# Reading a nanobody interface, one side chain at a time

We start with a 118-residue nanobody, modelled against a calcium-binding protein from Burkholderiales, or possibly one domain of it.

Target: LNGGAGSDTYLFGRGDGRDEIHNPDYTADAGLATQDTLRFLEGIDADQLWFRRVNTNLEVSIIGTDDTVRLNSWYGSTPLRIDAFETSSGQTLLSSQVDQLVQAMAAFNPPAPGQITLSQDQRSTLTPVLAASWV

Starting nanobody: QVQLVQSGGGLVQAGGSLRLSCAASVRDFDDLRMGWYRQAPGKQRELVADIGVFYITNYADSGKGRFTISRDNAKNTVYLQMNRLKPEDTAVYYCHAKDWLTDETLAWGQGTQVTVSS

In silico complex, binder last:
């Protein structure tokens, strides 16, 4: 997935497999407001998303699946970041809130596919961060 | 098998408040996404609010700012607090449970009538 200049909306849904967002629009100059957004399609709620740093990239996976979107150079020397993540139901996560999710989730592996029970450590660590980050 | 038993509801004047409750008979309530839907006569059932396993909430525009969903995992219960009710909120309200990972509907509650008089 590649965005051009201006405000872009990227889409990601179940069954999309592994995807990449290259060169998010970061050409907003002083005085030009742009907003780039990754929107997760219907059937994806915020509590099903796992945020993980992989090298210089951010990866966001749908828990229990192989569906992963990679945002290239999120952590690069000149970071390339979109502005927000949205679910189709209207939940929003600002990019400024992502690192606290990544840090909290780094203590754990994502739940395995199938019927997954969250451990008490996962619930106690992740619930306050996730509930405060998604609006 | 999941069974949802609703309580609350009834008749209230416009501007009033009601709290709906939904108790689940299930071992793993903490792993359910819980929600409230409503259906007015002649209309489609629509989402009102839902709450996930990490307590992330979602609200339909019609009740945003007036309705609050919450869950008490120790009691296997989800609640909908409805404030500043309007006649347009008159509907049968249904509790809904789905598997948090598969998005599969597991159960609906029996329905609770809410009637808001002008």
């Amino acid at each position: 997935l590649n965005g051009g200049a201006g405000s872009d909306t990227y889409l990601f849904g179940r069954g999309d497999g592994r995807d990449e967002i290259h060169n998010p629009d970061y050409t907003a100059d002083a005085g030009l407001a742009t907003q780039d957004t990754l929107r997760f399609l219907e059937g994806i709620d915020a509590d099903q998303l796992w945020f993980r740093r992989v090298n210089t990239n951010l990866e966001v996976s749908i828990i229990g699946t192989d569906d992963t979107v990679r945002l290239n150079s999120w952590y690069g020397s000149t970071p390339l970041r979109i502005d927000a993540f949205e679910t189709s139901s209207g939940q929003t996560l600002l990019s400024s809130q992502v690192d606290q999710l990544v840090q909290a989730m780094a203590a754990f592996n994502p739940p395995a596919p199938g019927q997954i029970t969250l451990s008490q450590d996962q619930r106690s660590t992740l619930t306050p961060v996730l509930a405060a980050s998604w609006v | 098998q999941v069974q949802l038993v609703q309580s609350g509801g009834g008749l209230v004047q416009a501007g009033g408040s009601l709290r709906l409750s939904c108790a689940a008979s299930v071992r793993d309530f903490d792993d359910l996404r819980m929600g409230w839907y409503r259906q007015a006569p002649g209309k489609q059932r629509e989402l009102v609010a839902d709450i996930g396993v990490f307590y992330i909430t979602n609200y339909a525009d019609s009740g945003k700012g007036r309705f609050t969903i919450s869950r008490d995992n120790a009691k296997n219960t989800v609640y909908l607090q409805m404030n500043r009710l309007k006649p347009e909120d008159t509907a049968v309200y249904y509790c809904h449970a789905k598997d948090w990972l598969t998005d599969e509907t597991l159960a609906w509650g029996q329905g609770t009538q809410v009637t808001v008089s002008s």

Numbering runs sequentially along each chain, without an antibody scheme. Every structure here was computed, and every effect on binding is a model's judgement of the interface, never a measurement.

In the starting pose, the binder's CDR1 reached the target's R123 through D30 and D31, and its D45 through R33. In CDR2, V53, F54, Y55 and I56 lay across a largely helical surface including the target's D47, T127 and L130. In CDR3, W100 and L101 met the target's I63, while D103 sat near its D45.

Each candidate was compared with the reference, meaning the best design up to that point.

## 1. Position 103

In our computational screen, D to S at position 103 was predicted to strengthen binding. The aspartate had put one negative charge beside another, the target's D45. Serine, small and neutral, hydrogen-bonded to the target's Q48 instead, and probably relieved that repulsion. This candidate became the reference.

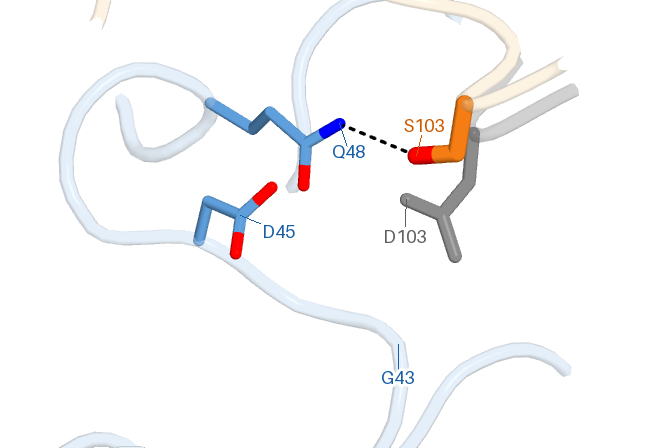
D to S at binder position 103 near the target's D45 and Q48, with the old side chain gray, the new one orange and target residues blue. Throughout, dashed lines are the polar contacts of just the one model drawn; the text counts only contacts that most of the models share.

## 2. Positions 30 and 54

With D to Y at position 30 and F to V at position 54, the binder was expected to bind far less tightly. D30 had made a backbone hydrogen bond to the target's R123, and F54 had nestled among its D47, L118, L126, T127 and L130. The model could not place this candidate reliably, and the two mutations' effects cannot be separated.

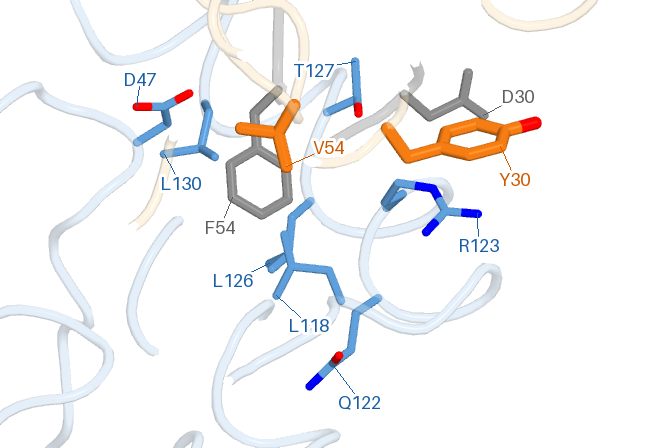
D to Y at 30 and F to V at 54, with the target's L118, R123 and L130.

## 3. Position 54

Here we examined F to L at position 54 alone, and predicted binding was greatly diminished. Again, no dependable pose emerged. Leucine is hydrophobic too, so the target's leucine-rich patch seems to need the breadth and flatness of the ring.

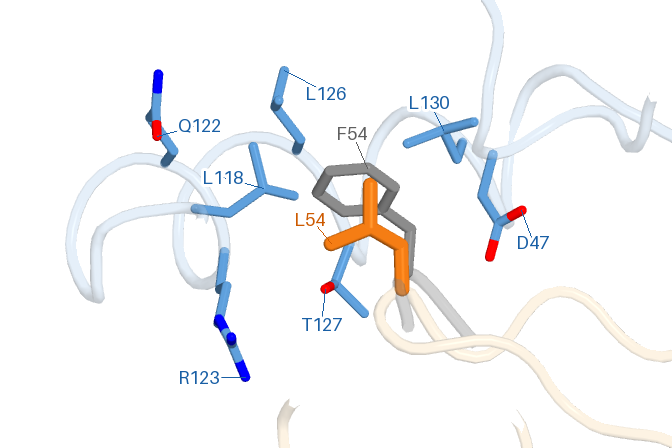
F to L at 54, with the target's L118, L126 and L130.

## 4. Positions 53 and 100

We next modelled V to H at position 53 with W to I at position 100, which appeared to impair predicted binding severely. Both original residues had touched the target's D47 and L118, and W100 had also contacted I63 and hydrogen-bonded to Q48 and I116. Losing that large ring is a plausible cause, but with an uncertain pose and two mutations, we cannot tell.

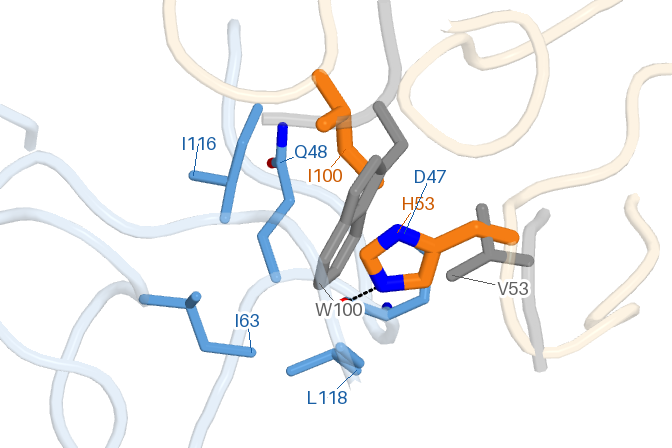
V to H at 53 and W to I at 100, with the target's D47, I63 and L118.

## 5. Positions 54 and 101

F to T at position 54, with L to V at position 101, was predicted to weaken binding sharply. The pose was unreliable. L101 had rested against the target's I63 and I116, which a shorter valine might struggle to reach, though losing the F54 ring could be explanation enough.

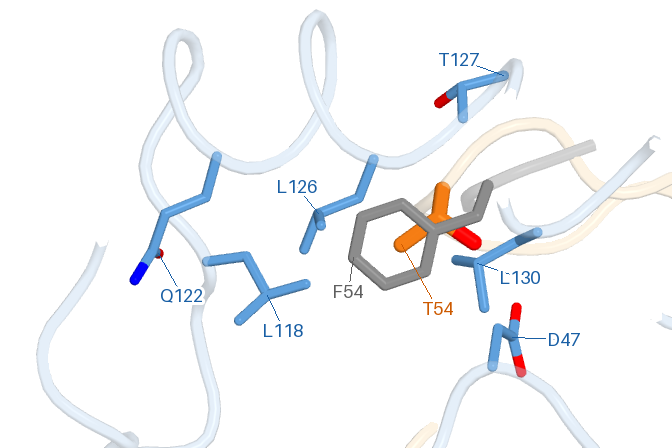
F to T at 54, with the target's L118, L126 and L130.

## 6. Positions 33 and 53

With R to Y at position 33 and V to Y at position 53, the binder was expected to bind less tightly. R33 had formed salt bridges with the target's D45 and D47. Y33 still touched D45 and hydrogen-bonded to Q91, while Y53 added a hydrogen bond to the target's R123. Perhaps these neutral contacts could not replace a positive charge facing acidic residues.

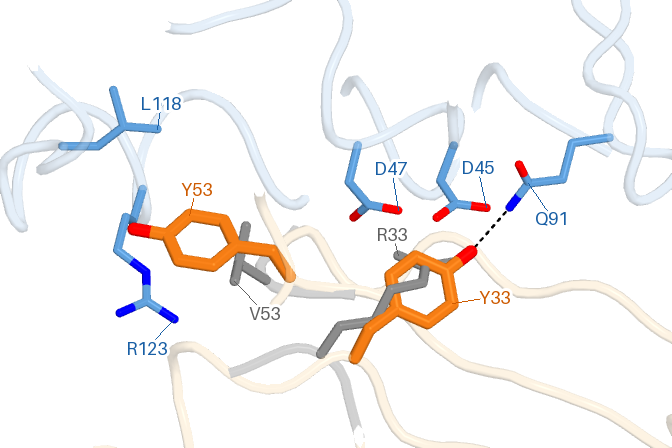
R to Y at 33 and V to Y at 53, with the target's D45, D47 and R123.

## 7. Position 56

For I to T at position 56, predicted binding was essentially unaffected. Threonine kept isoleucine's contacts with the target's A46, D47, L130 and W134, and added a hydrogen bond to D47. Both residues branch at the beta carbon, which may be why both fitted. The reference kept isoleucine.

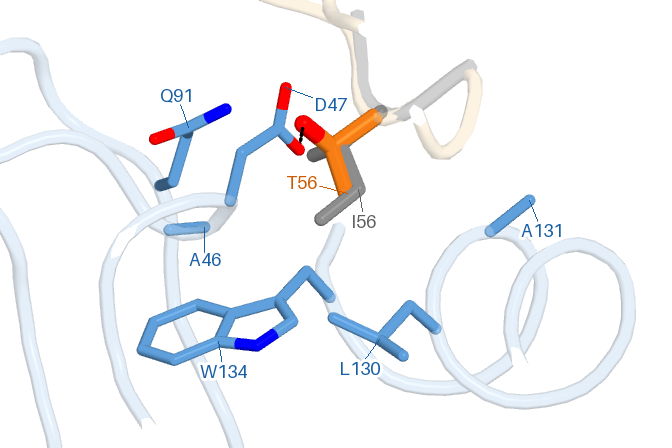
I to T at 56, with the target's A46, D47, L130 and W134.

## 8. Position 56

Modelling I to F at position 56 suggested a large loss of binding. No trustworthy pose was found, so we can only infer that the space between the target's A46, L130 and W134 was too tight for a ring.

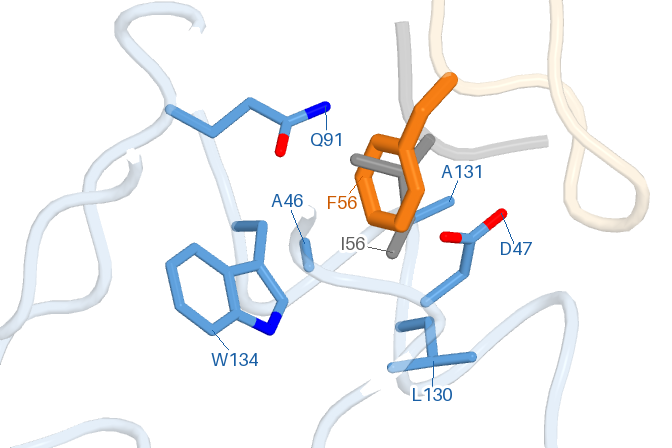
I to F at 56, with the target's A46, L130 and W134.

## 9. Position 31

In the screen, D to T at position 31 was predicted to weaken binding. D31 had formed a salt bridge with the target's R123 and a hydrogen bond with T117, whereas threonine merely grazed I116. The binder's D30 took up a salt bridge to R123 but lost its backbone bond there, apparently an inadequate trade.

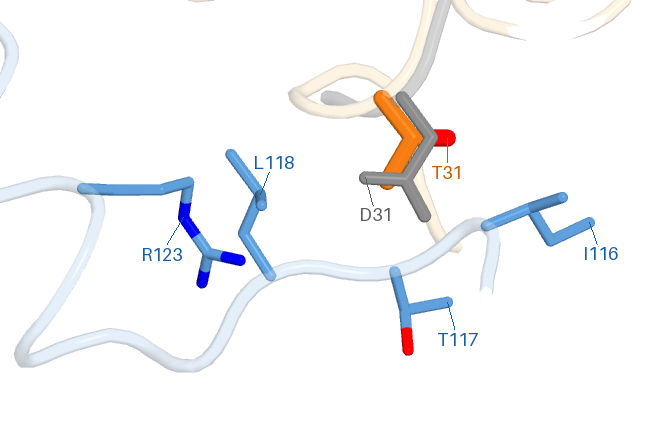
D to T at 31, with the target's I116, T117 and R123.

## 10. Position 56

With I to M at position 56, the binder was expected to bind much less tightly. Methionine touched the same target residues as isoleucine. Elsewhere, the binder's N58 gained a hydrogen bond and W100 lost one, which hardly explains so large a drop. As with phenylalanine, the loss of a compact, beta-branched shape may have mattered.

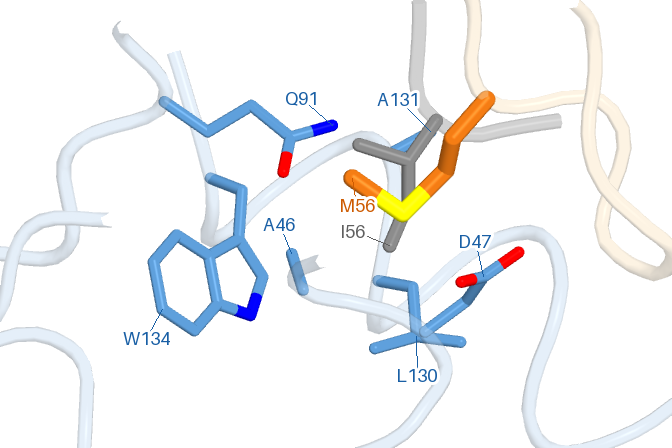
I to M at 56, with the target's A46, D47, L130 and W134.

## 11. Positions 54 and 98

Here we examined F to Y at position 54 with K to R at position 98, and predicted binding was diminished. Tyrosine preserved the ring's contacts, and R98 formed a salt bridge with the target's D45, which lysine had only brushed. These contacts do not explain the loss. A hydroxyl among leucines could be costly, but neither mutation was tried alone.

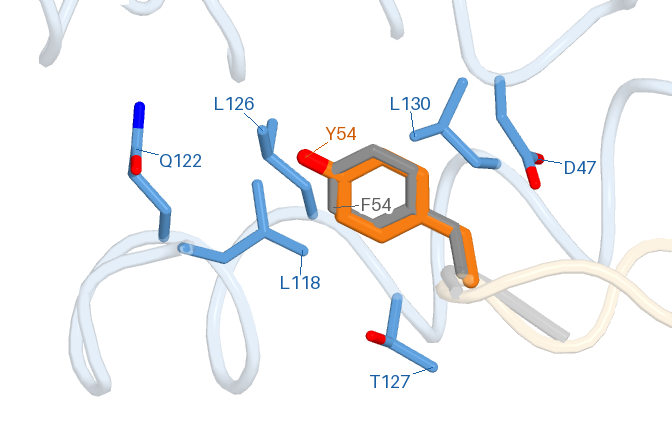
F to Y at 54, with the target's L118, L126 and L130.

## 12. Position 52

In the model, G to E at position 52 appeared to impair binding severely. Glycine had scarcely met the target's D47. Glutamate hydrogen-bonded to that residue's backbone but brought negative charge close to both D45 and D47, and neighbouring contacts shifted. Repulsion and crowding probably outweighed the new bond.

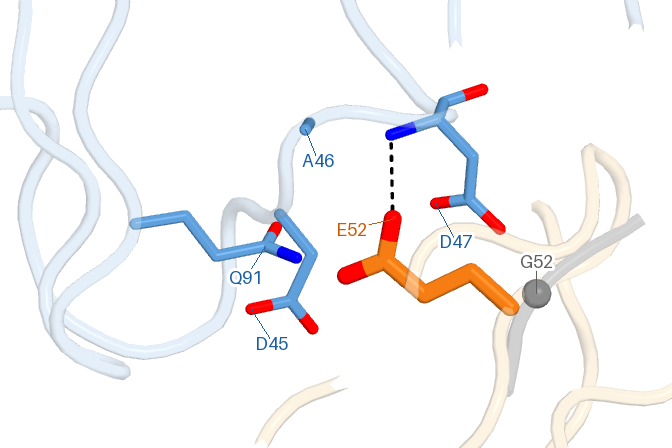
G to E at 52, with the target's D45 and D47.

## 13. Positions 33 and 103

R to K at position 33, with S to L at position 103, was predicted to strengthen binding. Lysine kept the salt bridge to the target's D45 but not the one to D47. Leucine gave up serine's hydrogen bond to the target's Q48 and settled against G43 and D45, perhaps covering more surface without adding charge. Other contacts shifted too, and neither mutation can be credited alone. Both entered the reference.

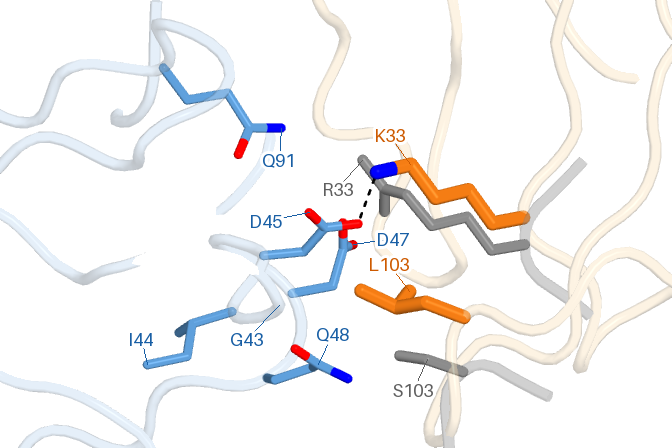
R to K at 33 and S to L at 103, with the target's G43, D45, D47 and Q48.

## 14. Position 103

With L to F at position 103, the binder was expected to bind less tightly. The ring added the target's Q48 to leucine's contacts, but the binder's F54 lost a backbone hydrogen bond to D47, and its N58 drew away from Q91. The extra bulk may have nudged the whole interface.

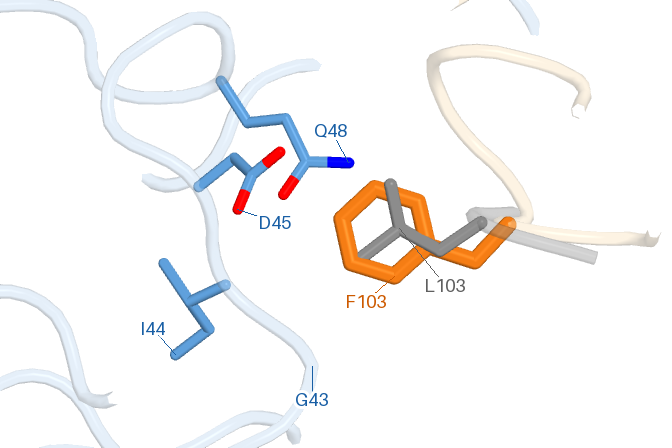
L to F at 103, with the target's G43, D45 and Q48.

## 15. Position 58

For N to Q at position 58, predicted binding was about the same. Asparagine had hydrogen-bonded to the backbone of the target's S89 and leaned on Q91, while the longer glutamine only skimmed both. Those contacts evidently counted for little. The reference kept asparagine.

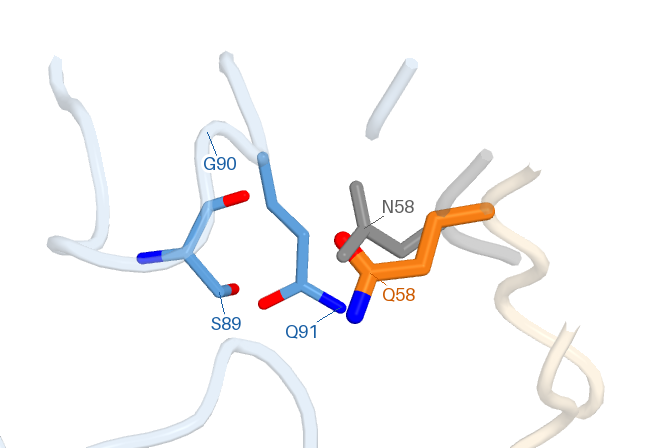
N to Q at 58, with the target's S89 and Q91.

## 16. Position 101

We modelled L to Y at position 101, and it appeared to enhance predicted binding. Leucine had touched the target's I116 and made a backbone hydrogen bond to Q48. Tyrosine kept both, lay against Q48 and I63, and hydrogen-bonded to R14 and the I63 backbone. A ring with a polar tip seems well matched to this mixed surface, even though CDR2 lost some contact with the target's D47. This became the reference.

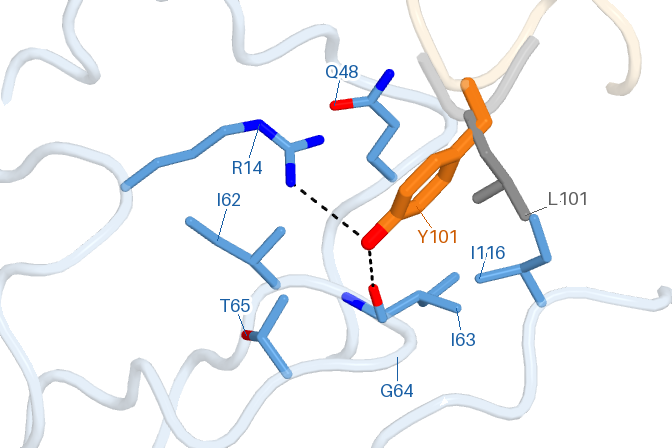
L to Y at 101, with the target's R14, Q48, I63 and I116.

## 17. Positions 30 and 54

D to E at position 30, with F to E at position 54, was predicted to weaken binding greatly. The model settled on no credible pose. D30 had bonded to the target's R123 through its backbone, which glutamate could also do. The likelier cause was replacing the F54 ring with a negative charge amid the target's leucines and beside its D47, though that was not tested alone.

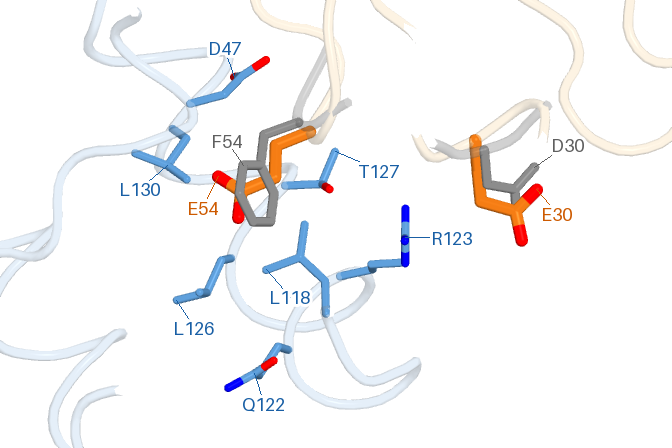
D to E at 30 and F to E at 54, laid onto the earlier design's pose, with the target's D47, R123 and L130.

## The final design

Candidate 16 was the best overall, carrying R to K at position 33, L to Y at position 101 and D to L at position 103, by way of serine. It was predicted to bind far better than the start, with a confidently modelled interface.

Final nanobody: QVQLVQSGGGLVQAGGSLRLSCAASVRDFDDLKMGWYRQAPGKQRELVADIGVFYITNYADSGKGRFTISRDNAKNTVYLQMNRLKPEDTAVYYCHAKDWYTLETLAWGQGTQVTVSS

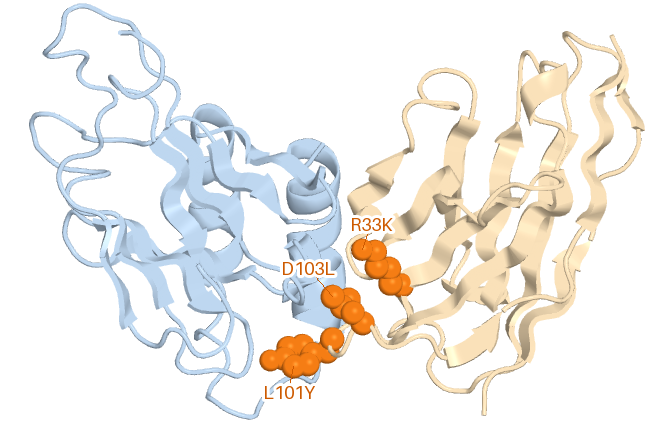
The final complex, target pale blue and binder pale orange, with side chains that differ from the start as orange spheres.

## What this target wants

The predictions favor phenylalanine at binder position 54, against the target's L118, L126 and L130. Every candidate that replaced it fared worse, though only leucine was tried alone. Nearby, they favor a compact, beta-branched residue at 56, and disfavor phenylalanine or methionine there.

Around the target's D45 and D47, they favor keeping a positive residue at binder position 33 and avoiding acids at 52 and 103. Position 103 did best with leucine, alongside K33, and less well with phenylalanine. Opposite the target's R123, by contrast, they favor an acid at binder position 31.

In CDR3, they favor tyrosine at 101, which combines packing with hydrogen bonds, and probably tryptophan at 100, although that was never changed alone. Added contacts were no guarantee of improvement: the predictions favor side chains whose shape and charge suit the local surface.